# Study guide: a nanobody on a transcriptional regulator

Target, a putative transcriptional regulator from Saccharomonospora (possibly one domain of it): METSQLLKGVLDLAVLAVLRHDDGYGYDVVRRLRQAGLDDVGDASVYGTLRRLYKAGLLTTYVVASEEGPHRKYYGLNELGRERLAGSVKTWRGFAATMERLLGENS

Binder, the starting nanobody: QVQLVESGGGLVQPGGSLRLSCAASRSTFSMLIAGWYRQAPGKERESVASHELLGDTIYADSVKGRFTISRDNAKNTVYLQMNSLKPEDTAVYYCTTEWRGIPGASWGQGTQVTVSS

In silico complex, binder last:
Amino acid sequence: METSQLLKGVLDLAVLAVLRHDDGYGYDVVRRLRQAGLDDVGDASVYGTLRRLYKAGLLTTYVVASEEGPHRKYYGLNELGRERLAGSVKTWRGFAATMERLLGENS
Amino acid sequence: QVQLVESGGGLVQPGGSLRLSCAASRSTFSMLIAGWYRQAPGKERESVASHELLGDTIYADSVKGRFTISRDNAKNTVYLQMNSLKPEDTAVYYCTTEWRGIPGASWGQGTQVTVSS
């Protein structure tokens, strides 16, 4: 099973986690996910996730004026987004612990 | 060095349309974000429109509903469709883009748009 298939189940969590520390524009989020080791993540998947999370009320957006190049739309977590991230981390840790038990018991 | 070449400028009557093109020559790099700026005589350069890699667009309030930015990634080309042109749209229009894998933005030399009756 490829890493990209595992990621399909958790891409929302990964994007929220990237935005926890710093706001980012679309390709900046892609870059940060790849730098964290998710090299197979597709640009379209990340941009689609950002749009979905924004539509769900979990993100804010704002335009940053640039004197040196094109203007950019930045995304950040709002309060509800931070709550969603915290809940999702808890769910992930429970799931991961269960999987580690299953994979380790008969090895 | 990547060069940006603008085309499609010219003289047009109020209410008319023009389509600007900006192509990267001899580029091995993909565009990330691309945009158009304009500068009228005696005024500061201002942002007109920008287009992120996958679909997000930003427009200046003065051009919303009249101008449309689009891109053809296979040709490394960005376009600005300008409709319902007004005399205040008269300016030199500059293309700018950032590239995947290299720092900084590239700028074109500019193309003149003149809207007068």

The modelled site on the target has three parts. Helices supply Y27, R34, D43, Y47 and R51; strands supply V63, R72, K73 and Y75; and the loop between the strands supplies S66, E68, G69, P70 and H71. It mixes aromatic rings, nonpolar patches and several positive charges. All three binder CDRs reach it, helped by framework residues Y37, S47 and W107.

No laboratory measurements stand behind this guide: the structures and the binding outcomes are all computed. Each design alters the baseline, the best-ranked sequence so far, and the baseline moves only when a design is predicted to bind better.

## CDR2 and CDR3 across the strands and helices

Problem: The binder's I58, in CDR2, lies against V63, H71, R72 and K73 of the target. R100, in CDR3, packs on Y27 and forms a salt bridge with D43, with the like charge of R34 nearby. What happens with I to N at position 58 and R to I at position 100?

Solution: The pair is predicted to weaken binding, so the baseline stays. The model does not place either new side chain reliably. A likely reason is that N58 puts a polar amide where a nonpolar side chain had packed, though the two changes are not separated.

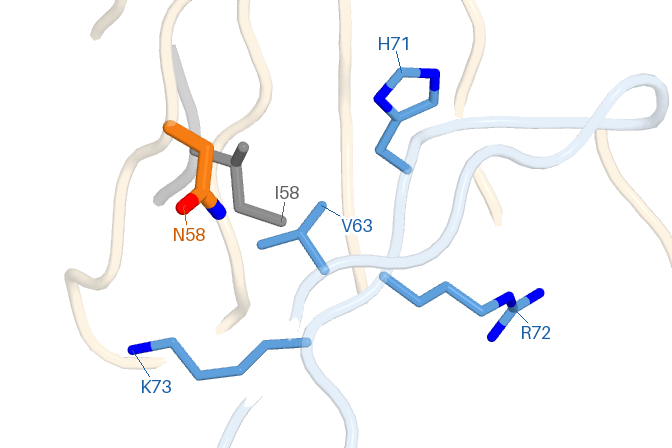
I to N at position 58, near target residues V63, H71, R72 and K73; the old side chain is gray, the new one orange and the target's residues blue. In every panel, a dashed line is a polar contact in that particular model; the text follows the consensus of the predictions, so the two can differ.

Problem: L54 in CDR2 packs on D43, A44 and Y47, and its backbone hydrogen-bonds to R51. A105 in CDR3 only grazes E68 and G69. What do L to I at position 54 and A to G at position 105 do together?

Solution: Binding is predicted to weaken, and neither change is kept. No dependable position emerges for I54 or G105. Both swaps are modest, and the contacts do not explain the loss.

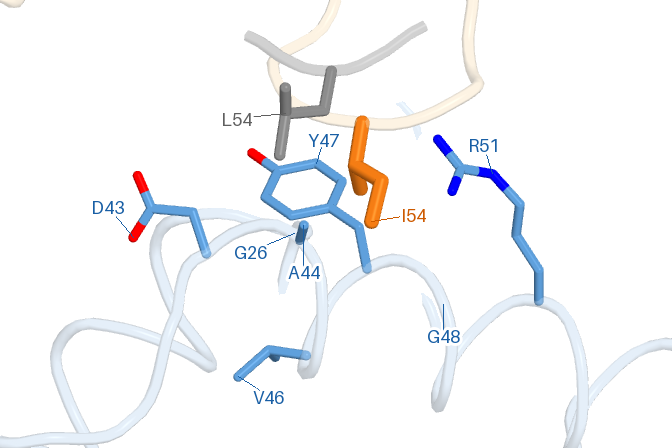
L to I at position 54, laid onto the earlier design's pose, near D43, A44, Y47 and R51.

Problem: I33 in CDR1 packs on P70 and R72, while E52 in CDR2 hydrogen-bonds to Y47. Consider I to Y at position 33 with E to M at position 52. Does the interface gain or lose?

Solution: It loses, since this design is predicted to weaken binding. The baseline is unchanged. The new contacts cannot be read with confidence, but M52 lacks the acid group that met Y47, which may contribute.

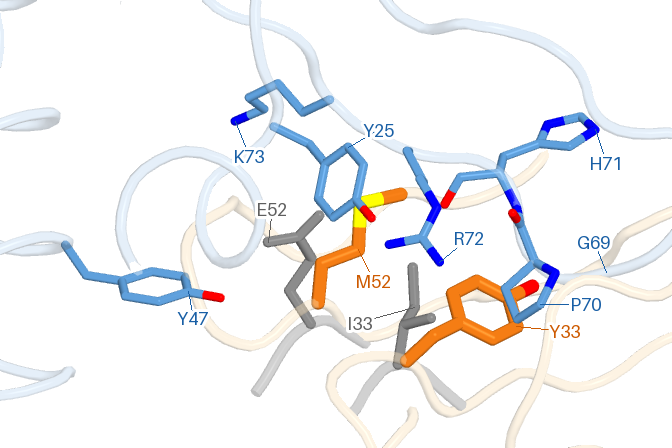
I to Y at position 33 and E to M at position 52, laid onto the earlier design's pose, near Y47, P70 and R72.

Problem: Two acids of the binder face target arginines: D56 pairs with R51 and also hydrogen-bonds to Y75, and E98 pairs with R72. A34 just brushes P70. How does the design fare with A to Q at position 34, D to Q at position 56 and E to N at position 98?

Solution: The three changes are predicted to weaken binding and are dropped. None of the new side chains settles in a trustworthy pose. Q56 and N98 are uncharged, so the likely cost is the loss of two salt bridges.

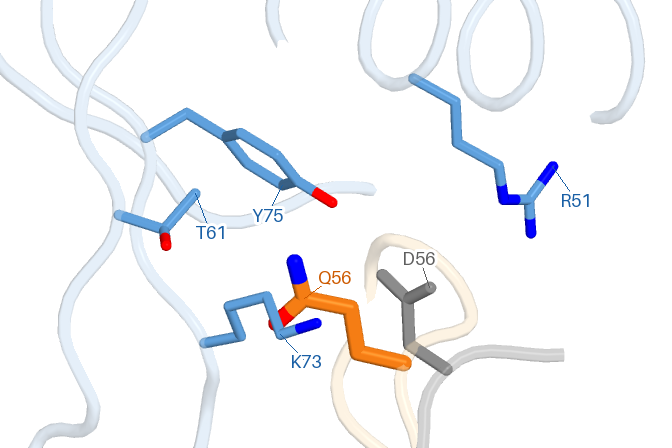
D to Q at position 56, laid onto the earlier design's pose, near R51, K73 and Y75.

Problem: The side chain of S50 hydrogen-bonds to the backbone of H71, T96 packs on G69 and P70, and R100 meets Y27 and D43. What follows from S to N at position 50, T to K at position 96 and R to K at position 100?

Solution: Weaker binding is predicted, and the baseline holds. The model leaves all three replacements uncertain. K96 adds a positive charge to a site that already holds R34, R51, R72 and K73, which may be unfavorable.

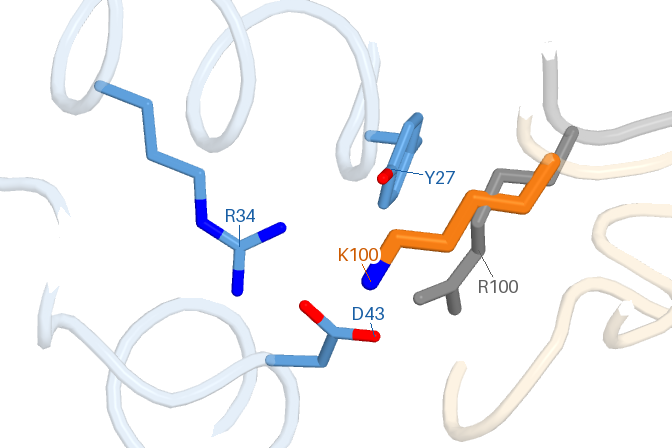
R to K at position 100, near Y27, R34 and D43.

## CDR2 against the helices, with CDR1 beside it

Problem: E52 hydrogen-bonds to Y47, and D56 holds R51 and Y75. Can nonpolar side chains serve here, with E to I at position 52 and D to W at position 56?

Solution: Apparently not in this pairing, which is predicted to weaken binding. The baseline keeps both acids. Where I52 and W56 would sit is unclear, but neither can replace the charge that D56 offers R51.

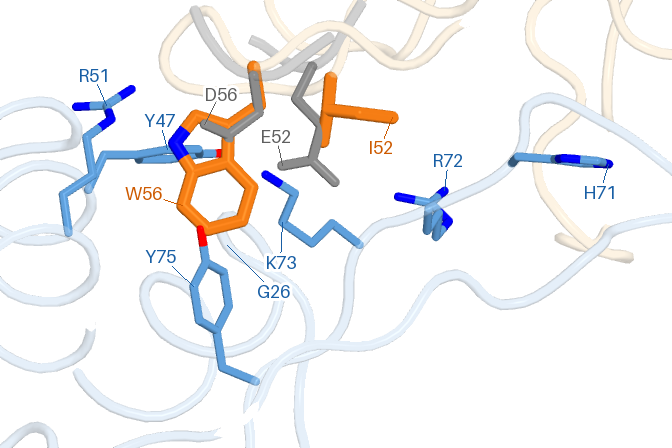
E to I at position 52 and D to W at position 56, laid onto the earlier design's pose, near Y47, R51 and Y75.

Problem: Now the changes are gentle: S to T at position 50, L to I at position 53 and I to V at position 58. S50 bonds to the backbone of H71, L53 packs on D43 and Y47, and I58 covers V63, H71, R72 and K73. Is similar chemistry enough?

Solution: This trio, too, is predicted to weaken binding, and nothing carries forward. The modelled contacts are too uncertain to explain why, and the three effects cannot be told apart.

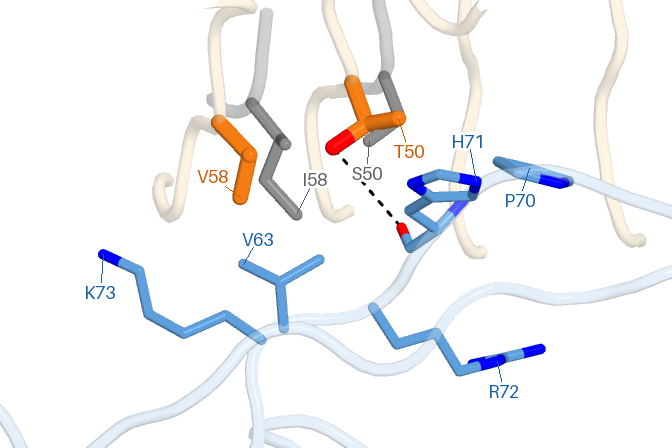
S to T at position 50 and I to V at position 58, near V63, H71, R72 and K73.

Problem: G55 has no side chain and comes only lightly near R51. What does a single change, G to R at position 55, bring?

Solution: It is predicted to weaken binding, and G55 remains. R55 has no reliable modelled pose. As this change stands alone, the loss belongs to it, and a positive charge placed near R51 is a plausible cause.

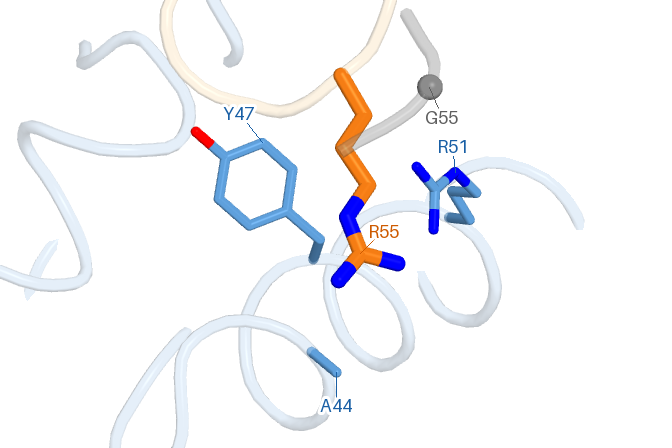
G to R at position 55, laid onto the earlier design's pose, near A44, Y47 and R51.

Problem: Three nonpolar residues trade shape for shape: L to F at position 32, I to L at position 33 and L to F at position 53. L32 packs on Y27, I33 on P70 and R72, and L53 on D43 and Y47. Do the swaps help?

Solution: They are predicted to weaken binding as a set, so the baseline stands. The model gives no firm placement for any of them. The side chains all remain nonpolar, so size or shape may matter, but the contacts do not show it.

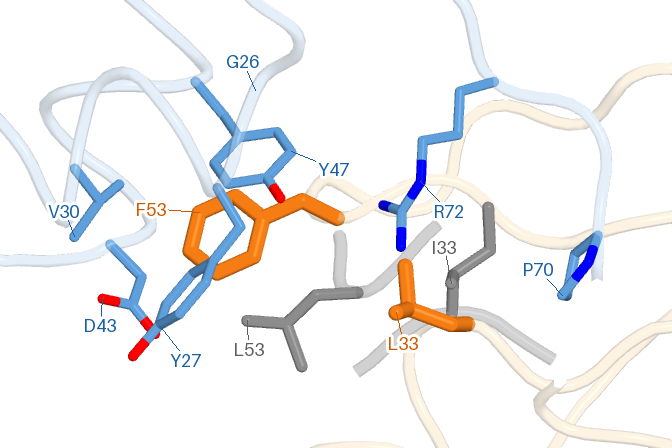
I to L at position 33 and L to F at position 53, laid onto the earlier design's pose, near Y27, D43, Y47 and P70.

## CDR1 at P70 and the middle of the site

Problem: I33 rests on P70 and R72. What does I to N at position 33 do on its own?

Solution: Binding is predicted to weaken, and I33 is retained. N33 cannot be placed with confidence. With no other change to blame, the likely reason is that a polar amide suits the surface of P70 less well than a nonpolar side chain.

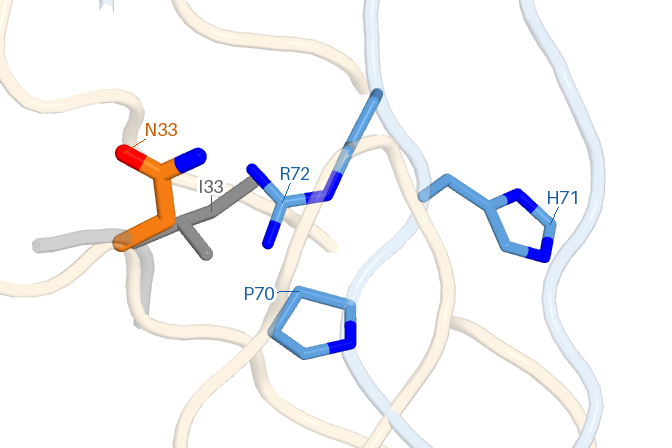
I to N at position 33, laid onto the earlier design's pose, near P70, H71 and R72.

Problem: S30 makes no steady contact with the target, L54 packs on D43, A44 and Y47, and R100 reaches Y27 and D43. Try S to D at position 30, L to G at position 54 and R to F at position 100. What is the result?

Solution: The combination is predicted to weaken binding and is set aside. None of the three new residues has a dependable pose, and the contacts do not single out a culprit.

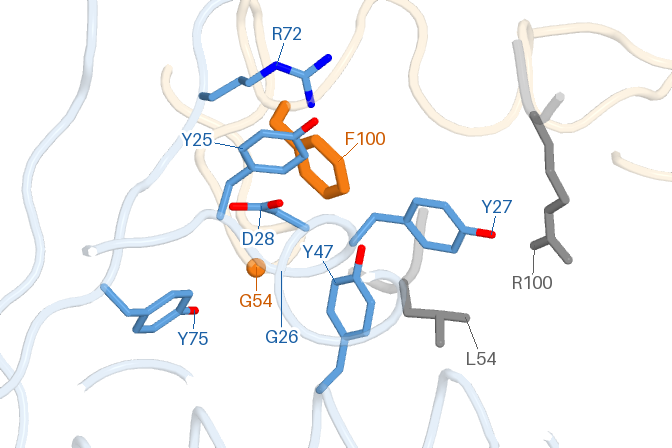
L to G at position 54 and R to F at position 100, laid onto the earlier design's pose, near Y27, Y47 and R72.

Problem: Two glycines sit close to the target, G35 by P70 and G55 by R51, each with only slight contact. What do G to H at position 35 and G to K at position 55 do?

Solution: Together they are predicted to weaken binding, leaving the baseline as it was. Neither side chain is placed reliably. Both are far larger than glycine, so crowding is a reasonable guess.

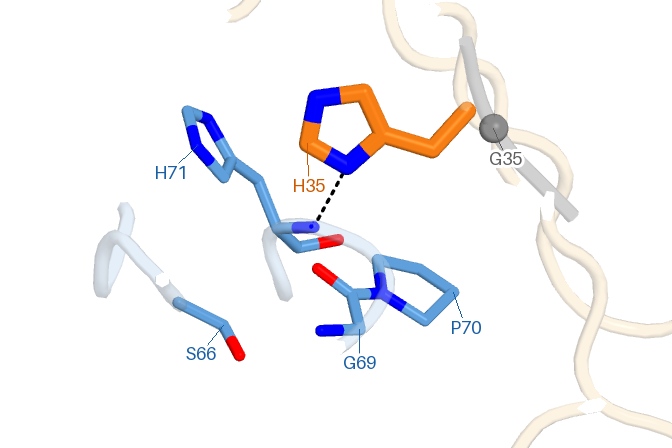
G to H at position 35, near S66, G69, P70 and H71.

Problem: I33 packs on P70 and R72, G35 lies by P70, and R100 meets Y27 and D43. How do I to E at position 33, G to Q at position 35 and R to H at position 100 perform?

Solution: Poorly, with a design predicted to weaken binding and no change kept. The modelled contacts remain unresolved. A charged E33 is probably a poor match for nonpolar P70, though the other two changes may share the blame.

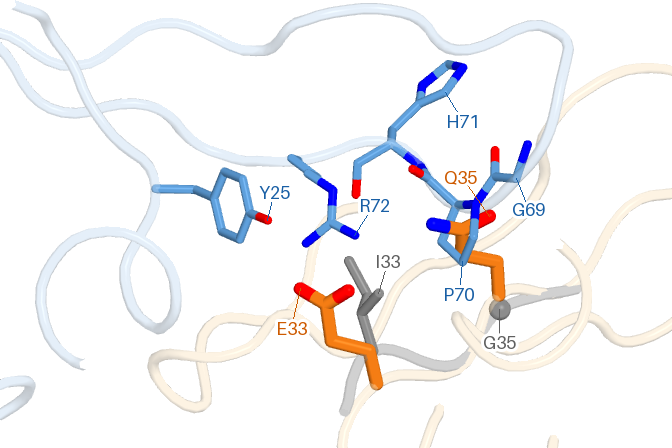
I to E at position 33 and G to Q at position 35, laid onto the earlier design's pose, near G69, P70 and R72.

## CDR2 around Y47 and R51

Problem: E52 hydrogen-bonds to Y47, and E98 in CDR3 forms a salt bridge with R72. What comes of E to Y at position 52 and E to K at position 98?

Solution: The prediction is weaker binding, and both glutamates stay. No firm pose is available for Y52 or K98. K98 would turn an attraction to R72 into a repulsion between like charges, which may account for part of the loss.

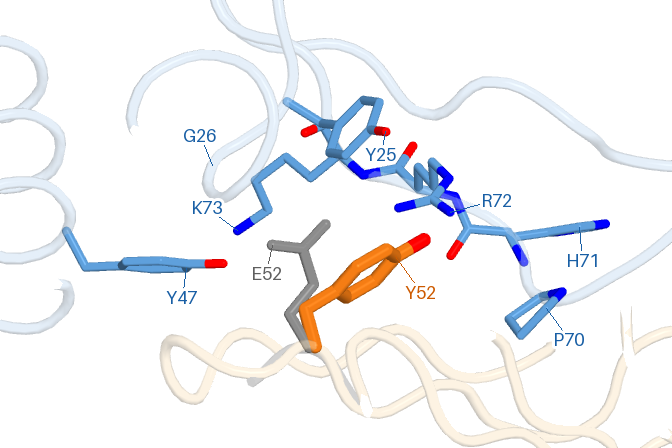
E to Y at position 52, laid onto the earlier design's pose, near Y47, P70 and R72.

Problem: L54 packs on D43, A44 and Y47, G55 passes near R51, and I58 covers the strands. What do L to Y at position 54, G to W at position 55 and I to D at position 58 achieve?

Solution: They are predicted to weaken binding, and the baseline is kept. The new side chains have no trustworthy placement. Two large aromatic groups side by side may simply be too bulky here, but D58 could also be at fault.

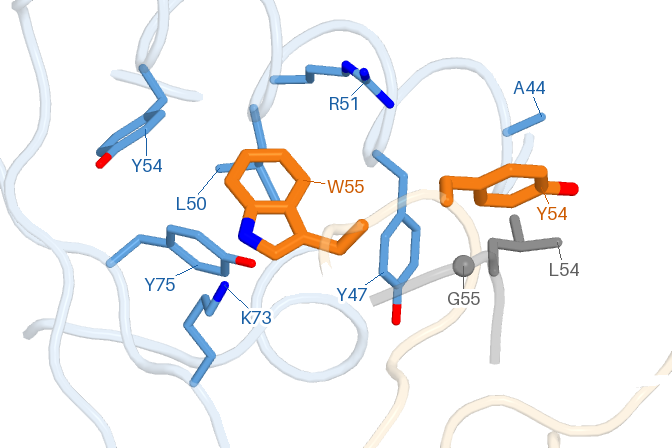
L to Y at position 54 and G to W at position 55, near A44, Y47, R51 and Y75.

Problem: L54 touches D43, A44 and Y47, and its backbone bonds to R51. What does L to V at position 54 do alone?

Solution: This change is predicted to strengthen binding, and V54 joins the baseline. V54 still packs on A44 and Y47 and keeps the backbone hydrogen bond to R51, but gives up D43. The smaller side chain may ease crowding.

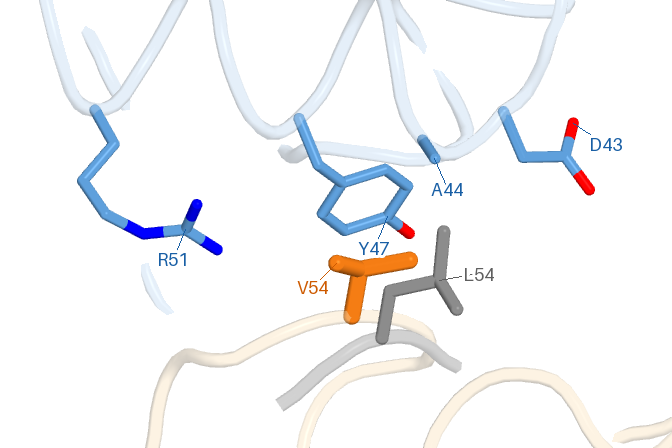
L to V at position 54, near D43, A44, Y47 and R51.

Problem: In the current baseline, E52 hydrogen-bonds to and packs on Y47, L53 packs on Y27, D43 and Y47, and V54 packs on A44 and Y47. What happens with E to D at position 52, L to I at position 53 and V to G at position 54?

Solution: The set is predicted to strengthen binding by a large margin, and all three changes enter the baseline. D52 keeps both contacts with Y47, I53 keeps only Y27, and G54 keeps its backbone bond to R51. Elsewhere, D56 now packs on Y47, I58 on H71 and E98 on P70. Less bulk in this loop may allow a closer fit, but the three effects are not separated.

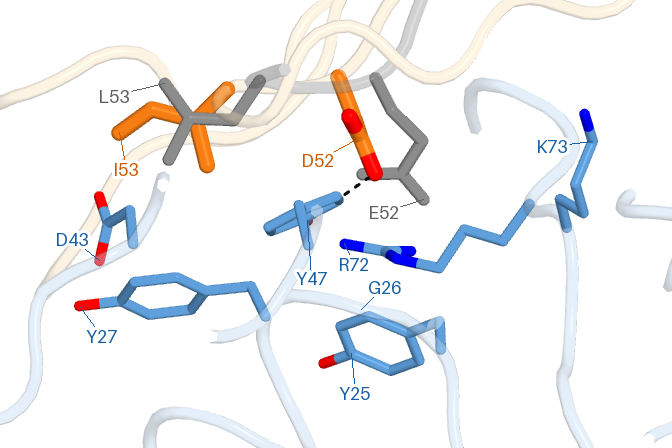
E to D at position 52 and L to I at position 53, near Y27, D43, Y47 and R72.

## CDR3 beside E68 and G69

Problem: S30 has no steady contact, R100 only skims Y27 in the baseline's present model, and A105 lies lightly by E68 and G69. What do S to I at position 30, R to L at position 100 and A to S at position 105 change?

Solution: Predicted binding is about the same, so the baseline is not replaced. L100 packs on Y27, and the side chain of S105 hydrogen-bonds to the backbone of E68, while E98 loses its packing on P70. These gains and losses may roughly cancel.

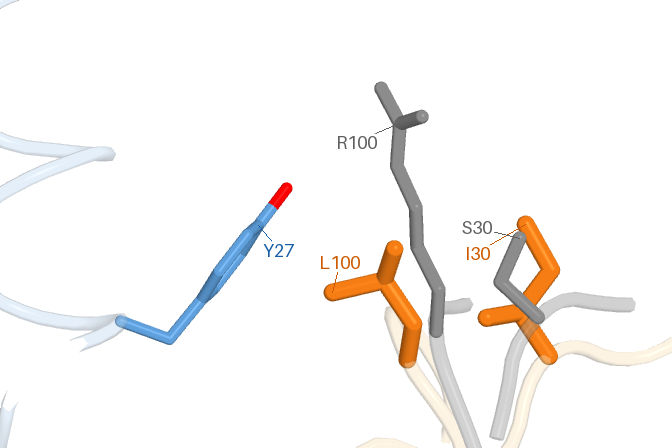
S to I at position 30 and R to L at position 100, near Y27.

Problem: F29 in CDR1 makes no steady contact with the target, and A105 lies lightly by E68 and G69. What is the effect of F to S at position 29 with A to V at position 105?

Solution: The pair is predicted to strengthen binding, and both changes are kept. S29 still makes no steady contact, whereas V105 packs on E68 and G69, and Y37 now packs on G69 as well. V105 offers more nonpolar surface than alanine, a likely benefit, though the part played by S29 is unknown.

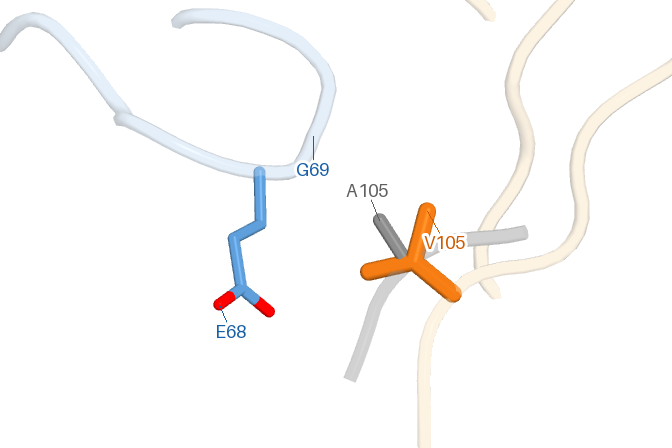
A to V at position 105, near E68 and G69.

## The whole interface

This last baseline is the best design overall, predicted to bind far more strongly than the start. Its modelled interface deserves moderate confidence. It carries F29S, E52D, L53I, L54G and A105V.

The final binder: QVQLVESGGGLVQPGGSLRLSCAASRSTSSMLIAGWYRQAPGKERESVASHDIGGDTIYADSVKGRFTISRDNAKNTVYLQMNSLKPEDTAVYYCTTEWRGIPGVSWGQGTQVTVSS

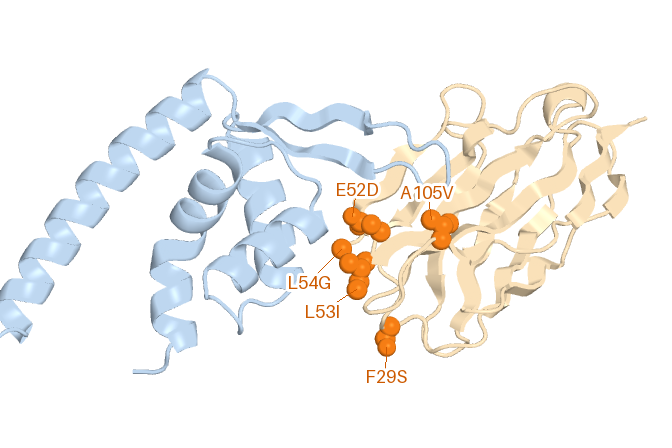
The whole final complex, with the target pale blue, the binder pale orange and the side chains that differ from the start shown as orange spheres.

## What this target wants from a binder

The predictions favor a nonpolar side chain at position 33, against P70 and R72: asparagine alone weakens the result there. Isoleucine at 58, across V63, H71, R72 and K73, also looks worth keeping, although its replacements were only tried alongside other changes.

Acids suit the target's arginines and Y47. D56 faces R51 and Y75, E98 faces R72, and D52 meets Y47. Every uncharged or positive replacement tried at these positions is predicted to do worse, but always in company, so the lesson is probable rather than proven.

Around R51, the predictions favor a slim CDR2. Position 54 improves from leucine to valine alone, then does well as glycine within a set, where its backbone still bonds to R51. G55 is best left small, and arginine there is predicted to hurt by itself. At 105, beside E68 and G69, a modest nonpolar side chain such as valine looks promising.

Position 100 is less settled. Arginine can pair with D43, yet leucine comes out about even in one combination. The things to avoid are extra positive charge near the target's arginines, bulk at 54 and 55, and polar groups against P70.